# Editing an antibody Fv against a putative tRNA pseudouridine synthase C

The target is a putative tRNA pseudouridine synthase C from Bacteroidota, possibly just one domain of it. Its site combines lysine- and glycine-rich loops with neighbouring strands and helices.

Target sequence: MSSKILSNKDNLQVIFEDNHIIIVNKRAGDIVQGDKTGDKPLSEVVKEYIAQKYNKPGNVYLGVVHRLDRPTTGIIVFSKTSKALPRLNKLFCGKRS

Starting Fv: VH: EVQLQESGPSLVKPSQTLSLTCSVTGDFITNDNWSWIRKFPGNKLEYMGYIDYEGDTDYHPSLKSRISITRDTSKNQYYLQLNSVTTEDTATYYCASWLMDVWGAGTTVTVSS VL: DIVLTQSPATLSVTPGDSVSLSCRASQSVKESLHWYQQKSHESPRLLIKYADTRASGIPSRFSGSGSGTDFTLSINSVETEDFGMYFCQQFYRGTSTFGGGTKLEIK

The two are predicted to dock like this:
Amino acid sequence: MSSKILSNKDNLQVIFEDNHIIIVNKRAGDIVQGDKTGDKPLSEVVKEYIAQKYNKPGNVYLGVVHRLDRPTTGIIVFSKTSKALPRLNKLFCGKRS
Amino acid sequence: EVQLQESGPSLVKPSQTLSLTCSVTGDFITNDNWSWIRKFPGNKLEYMGYIDYEGDTDYHPSLKSRISITRDTSKNQYYLQLNSVTTEDTATYYCASWLMDVWGAGTTVTVSS
Amino acid sequence: DIVLTQSPATLSVTPGDSVSLSCRASQSVKESLHWYQQKSHESPRLLIKYADTRASGIPSRFSGSGSGTDFTLSINSVETEDFGMYFCQQFYRGTSTFGGGTKLEIK
């Protein structure tokens, strides 16, 4: 297979962002959350992006609503607040991935 | 804001089972992987293991025979169980998020007769 | 097991000095090496993740470098609040381990 360009805070493809959510394009090879490989997950990349963009000194909250497997590309929606997460979970509740 | 708090006994007798609870607020435990770490007298840290967002676990090889990490998603809590403790298990026990950017305050457990 | 060896064990400095703390892995951990600070009576605090990326809220005087087996935490112009223990941690394939720590103390 061709070499993969993994997401980082400088090349992250942000599709949409407001105060409550951030939507990004997951590249093949990105993992959404950490696993035993120790590779930096997309969720950490997004947190770094938000911290840098808004100059946040503390922990950045990011709620994971859904996930795609490592080789899959596609759109990932994250919650930027704990209050928005339940609402987003309901939108994804009826879907089986 | 995510917060973690350990709870459990401060004194456990040798050969008994140590059981600790980590209560998580400000996030759902299904959103991340969650760790247990301990600090021995003498400032040595040991990563004990984690439970991932699907409920699967991975443990330090030296502890595999006597450790269990479980969770209850309805209570938003995860747990440490360490069987057959000895005085060498005396330590401060911490729960923490995956990258350990959020830590509990720690709970000191003494194993003594 | 991947063994992390931190040196020196103790580093005595005056506020304003710049210092480097070493962490050496027994085998390659690529960039999966993280640094923590722990002050007396406090929980550990993540400083650097993935060898070179400052955690949110960490002052710019802290920086990390290295990959593979040799890693460095640098503190430019040490401040009085920086004294305490420093640990490296690897999380590369399988079980994570910590280094033995470096104590940063006032001269």

HC and LC denote the antibody's heavy and light chains, each numbered sequentially. All structures and binding effects here are computed, presumably reasonable guesses rather than measurements.

## 1. HC N31L + LC Y50Q + LC S56T

The backbone of HC N31 hydrogen-bonded to target Q33, while LC Y50 lay against target K40 and LC S56 against target G58. The candidate was predicted to be severely damaging. It had no reliable pose, and no single edit could be blamed.

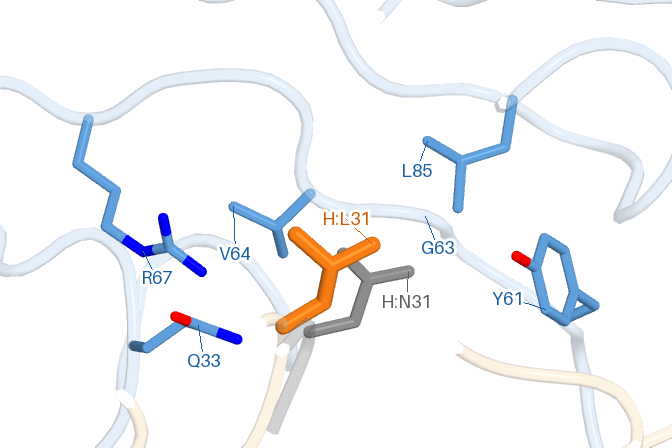
HC N31L overlaid on the earlier pose near target Q33, V64 and L85, with the old side chain gray, the new one orange and target residues blue. Dashes in these pictures mark polar contacts in a single prediction; a bond that most other predictions lack is treated as absent in the text.

## 2. HC D32P + HC L99T + HC D101T

HC D32 grazed target Q33, HC L99 rested on target E44, and HC D101 brushed target N59. The modelled interaction got much weaker, and its geometry became uncertain. Proline may have strained CDR-H1, or threonine may have covered E44 poorly.

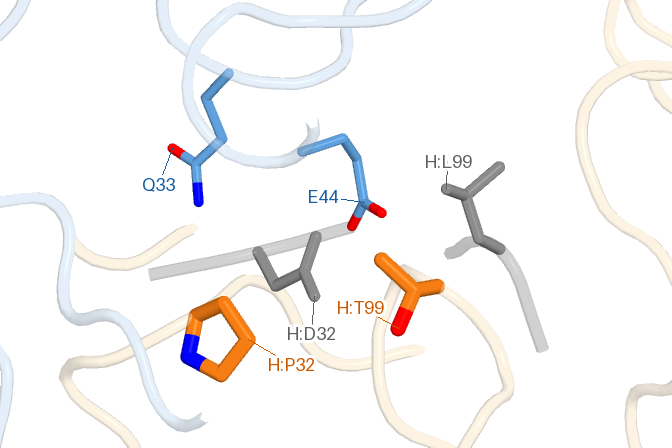
HC L99T and HC D32P with target Q33 and E44.

## 3. HC D32G

This edit changed only HC D32, with its marginal contact to target Q33. It was predicted to impair binding, and no dependable pose emerged. Glycine may have loosened CDR-H1, suggesting that a residue can matter while hardly touching the target.

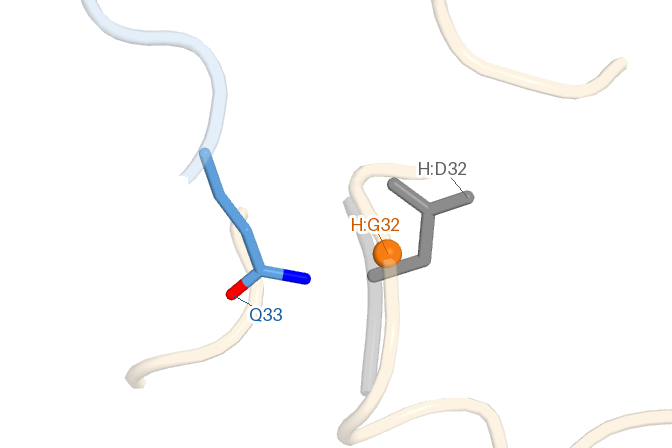
HC D32G beside target Q33.

## 4. HC T30W + HC T57P

HC T30 made a backbone hydrogen bond to target R67, whereas HC T57 had no lasting target contact. The pair was predicted to be advantageous and became the running best.

HC W30 packed against target L85 and N89, while HC P57 stayed off the target. HC N31 also gained contact with L85, and HC D58 formed a salt bridge to target K36. The broad indole plausibly covered exposed helix surface, although proline could have contributed by shaping CDR-H2.

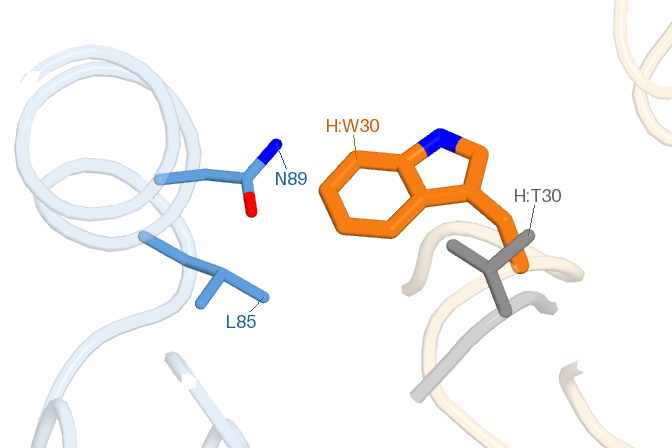
HC T30W with target L85 and N89.

## 5. HC Y53L + LC K49N

HC Y53 leaned on target Q33 and R67, and the framework residue LC K49 formed a salt bridge with target E44. Predicted binding fell sharply, leaving no trustworthy pose. Losing the aromatic face, the charge pair or both could have been responsible.

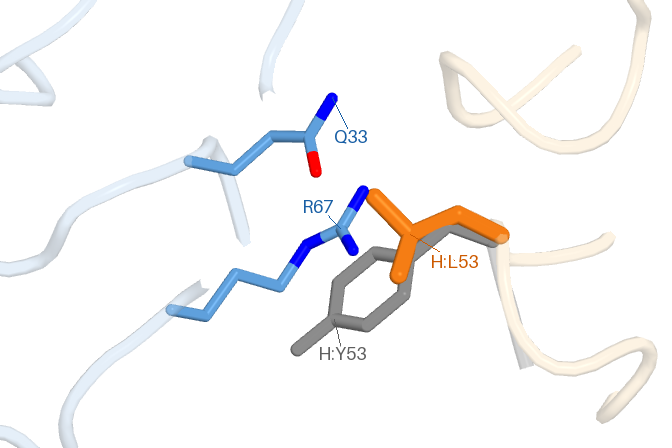
HC Y53L overlaid on the earlier pose near target Q33 and R67.

## 6. HC N31R

In the running best, HC N31 hydrogen-bonded to target Q33 and the backbone of target V64, and packed against target G63 and L85. Arginine was predicted to be highly damaging. The complex could not be placed with confidence. A long, charged side chain probably fitted badly where compact asparagine had met the target's strand.

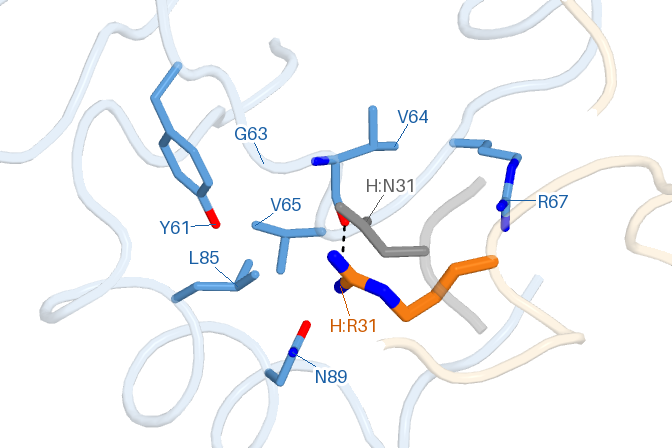
HC N31R among target Y61, G63, V64, R67 and L85.

## 7. HC Y53N + HC L99F + LC S32D

HC Y53 contacted target Q33 and R67, HC L99 contacted target E44, and LC S32 hydrogen-bonded to the backbone of target G38. Together the edits were predicted to impair binding greatly. With no convincing pose, lost packing, crowding and a misplaced charge all remained possible causes.

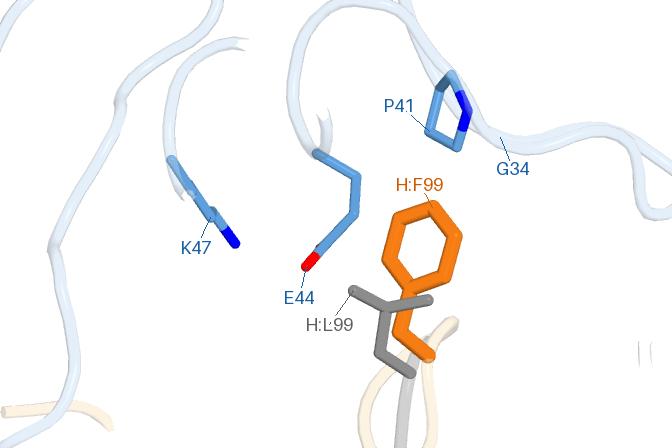
HC L99F overlaid on the earlier pose near target G34, P41, E44 and K47.

## 8. HC W30E

HC W30 covered target L85 and N89. With glutamate there, the modelled interaction got weaker.

HC E30 merely grazed target R67. HC N31 lost its V64 hydrogen bond and L85 packing, and HC Y53 lost Q33. This lone edit suggested that tryptophan both covered the helix and helped seat its neighbours.

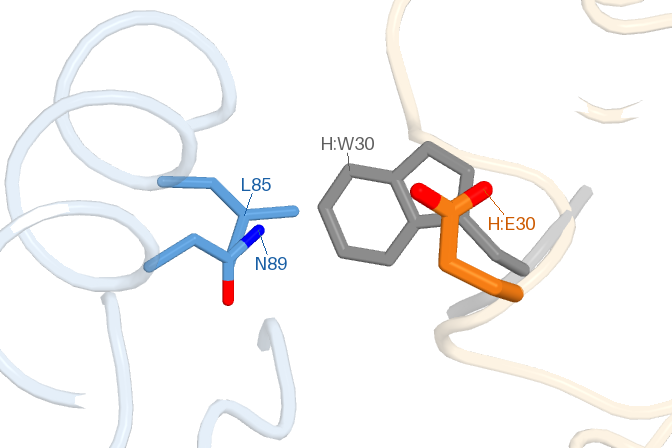
HC W30E with target L85 and N89.

## 9. LC Y50D + LC F91K

LC Y50 packed against target K40, and LC F91 lightly touched target T37 and G38. The prediction was for far poorer binding, without a settled pose. Aspartate might seem a natural partner for lysine, but it offers little packing surface, and acidic target D39 and E44 lay nearby. The two edits' effects could not be separated.

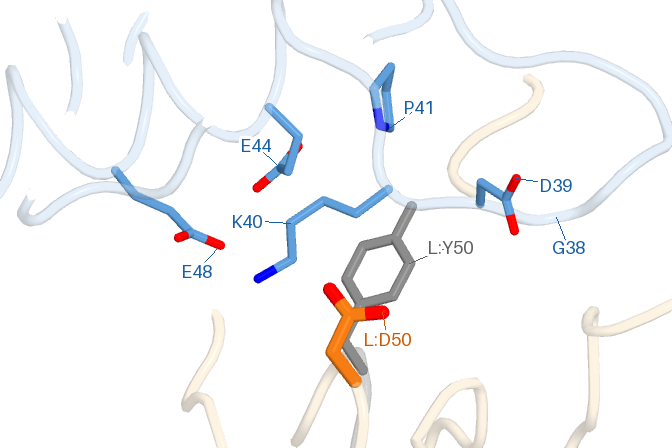
LC Y50D overlaid on the earlier pose near target D39, K40, E44 and E48.

## 10. HC D27H

HC D27 both hydrogen-bonded to and packed against target Y61. Histidine was predicted to improve binding greatly, giving a new running best.

HC H27 kept both interactions, while the salt bridge from HC D58 to target K36 disappeared. These contacts did not explain the gain. Possibly an imidazole suited the tyrosine ring better and cost less to bury than a carboxylate.

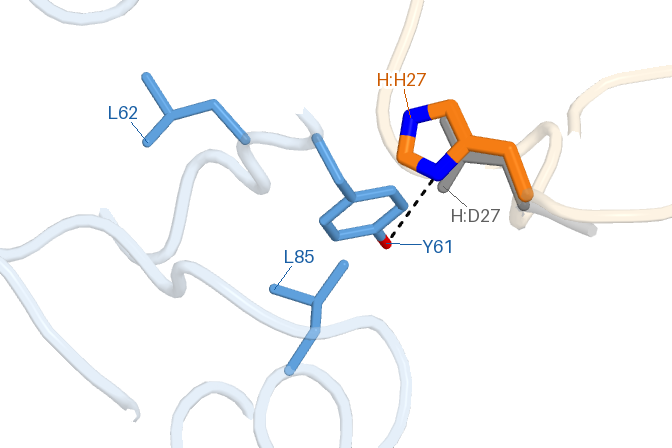
HC D27H with target Y61, L62 and L85.

## 11. HC W98F + LC E31S + LC F91K

HC W98 lay on target G34 and D35, LC E31 had no persistent target contact, and LC F91 skimmed target T37 and G38. The modelled interaction got stronger, and all three edits were carried forward.

HC F98 retained the packing, LC S31 stayed clear of the target, and LC K91 brushed target K36 through G38. The HC D58 salt bridge returned, but HC Y53 lost target Q33 and LC G94 lost its backbone hydrogen bond to K36. No edit could be credited alone. The acceptance of F91K here did point to Y50D as the likelier problem in candidate 9.

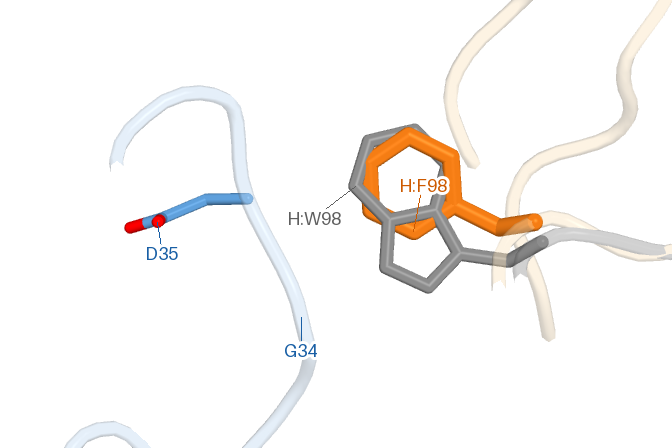
HC W98F against target G34 and D35.

## 12. HC D58L + LC Y50R

HC D58 paired with target K36, and LC Y50 packed on target K40. This combination was predicted to be very damaging.

The Fv adopted a different pose, with HC L58 just reaching target P57 and LC R50 making no stable contact. Removing an acid and adding a base probably suited the lysine-bearing loop poorly.

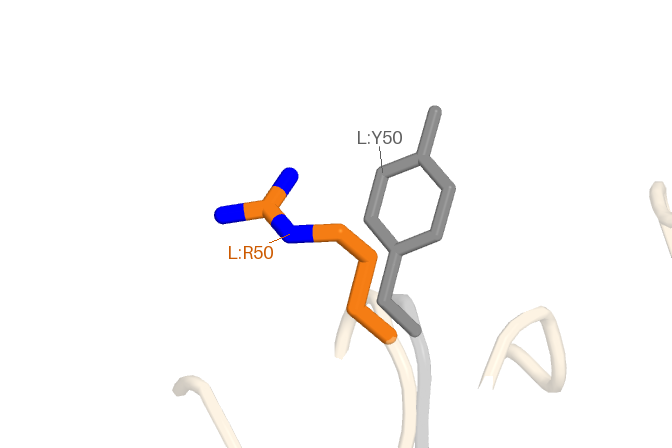
LC Y50R, with the old binder overlaid on the new pose and no target residue near enough to draw.

## 13. HC F98L + LC Y92N

HC F98 covered target G34 and D35, while LC Y92 only grazed target T37. Modelled binding weakened drastically, and the pose was unresolved. A flat ring may fit the exposed backbone at G34 better than leucine, though the LC edit could also have mattered.

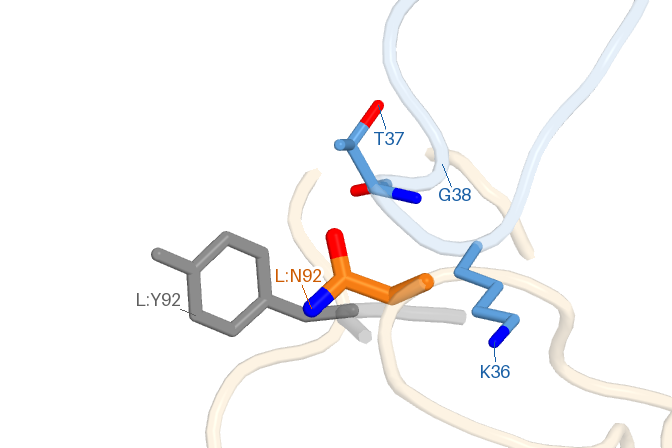
LC Y92N near target K36, T37 and G38.

## 14. HC Y53V + HC D58E + LC S32P

HC Y53 rested on target R67, HC D58 paired with target K36, and LC S32 hydrogen-bonded to target G38. The candidate was predicted to impair binding severely.

HC V53 still packed on R67, but HC E58 scarcely reached K36, and LC P32 touched G38 without the hydrogen bond. LC G94 regained its bond to K36, while LC R93 lost packing on target T37. The lost polar contacts may have contributed, as keeping the negative charge did not preserve the salt bridge.

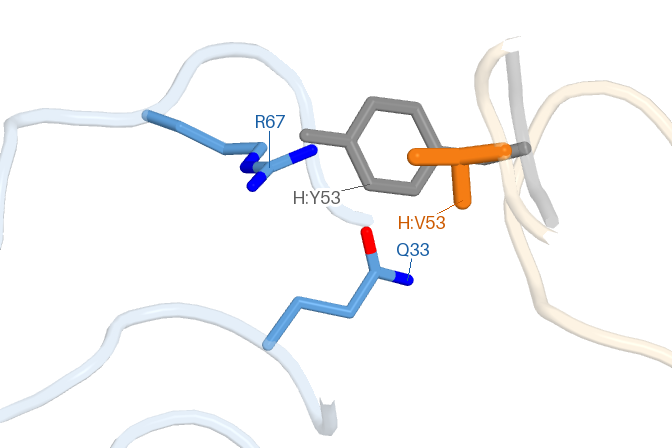
HC Y53V with target Q33 and R67.

## 15. HC Y53I + HC D58E

Again the old residues were HC Y53, on target R67, and HC D58, paired with target K36. A much weaker interaction was predicted, with no credible pose. Candidate 14's proline was therefore not needed for a large loss, but positions 53 and 58 remained entangled.

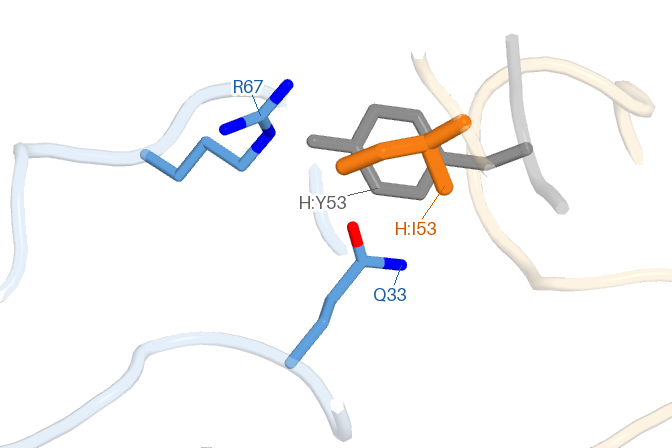
HC Y53I with target Q33 and R67.

## What this target wants from a binder

Candidate 11 was the overall best, carrying HC D27H + HC T30W + HC T57P + HC W98F + LC E31S + LC F91K. Its interface was confidently modelled, and it was predicted to bind far better than the start.

Final Fv: VH: EVQLQESGPSLVKPSQTLSLTCSVTGHFIWNDNWSWIRKFPGNKLEYMGYIDYEGDPDYHPSLKSRISITRDTSKNQYYLQLNSVTTEDTATYYCASFLMDVWGAGTTVTVSS VL: DIVLTQSPATLSVTPGDSVSLSCRASQSVKSSLHWYQQKSHESPRLLIKYADTRASGIPSRFSGSGSGTDFTLSINSVETEDFGMYFCQQKYRGTSTFGGGTKLEIK

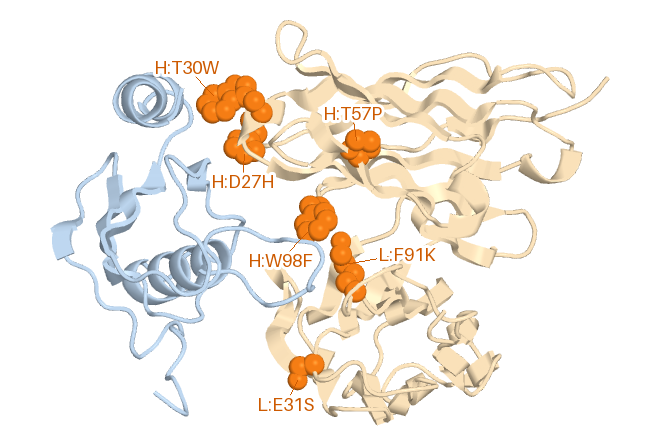
The final complex, with the target pale blue, the binder pale orange and side chains that differ from the start as orange spheres.

The predictions favored rings in CDR-H1, with histidine at HC 27 against target Y61 and tryptophan at HC 30 over target L85 and N89, beside the unedited HC F28. They also favored keeping compact, polar HC N31 at target V64, and HC D32 next to it. Single edits supported the choices at 27, 30, 31 and 32.

Combined edits gave less certain support for aromatics at HC 53 against target R67, HC 98 against target G34 and D35, and LC 50 against target K40. The same held for HC D58 at target K36, LC S32 at target G38, and LC K49 and HC L99 at target E44.

The predictions argued against glutamate at HC 30, arginine at HC 31, glycine at HC 32, and combinations that replaced those packing rings with non-aromatic side chains.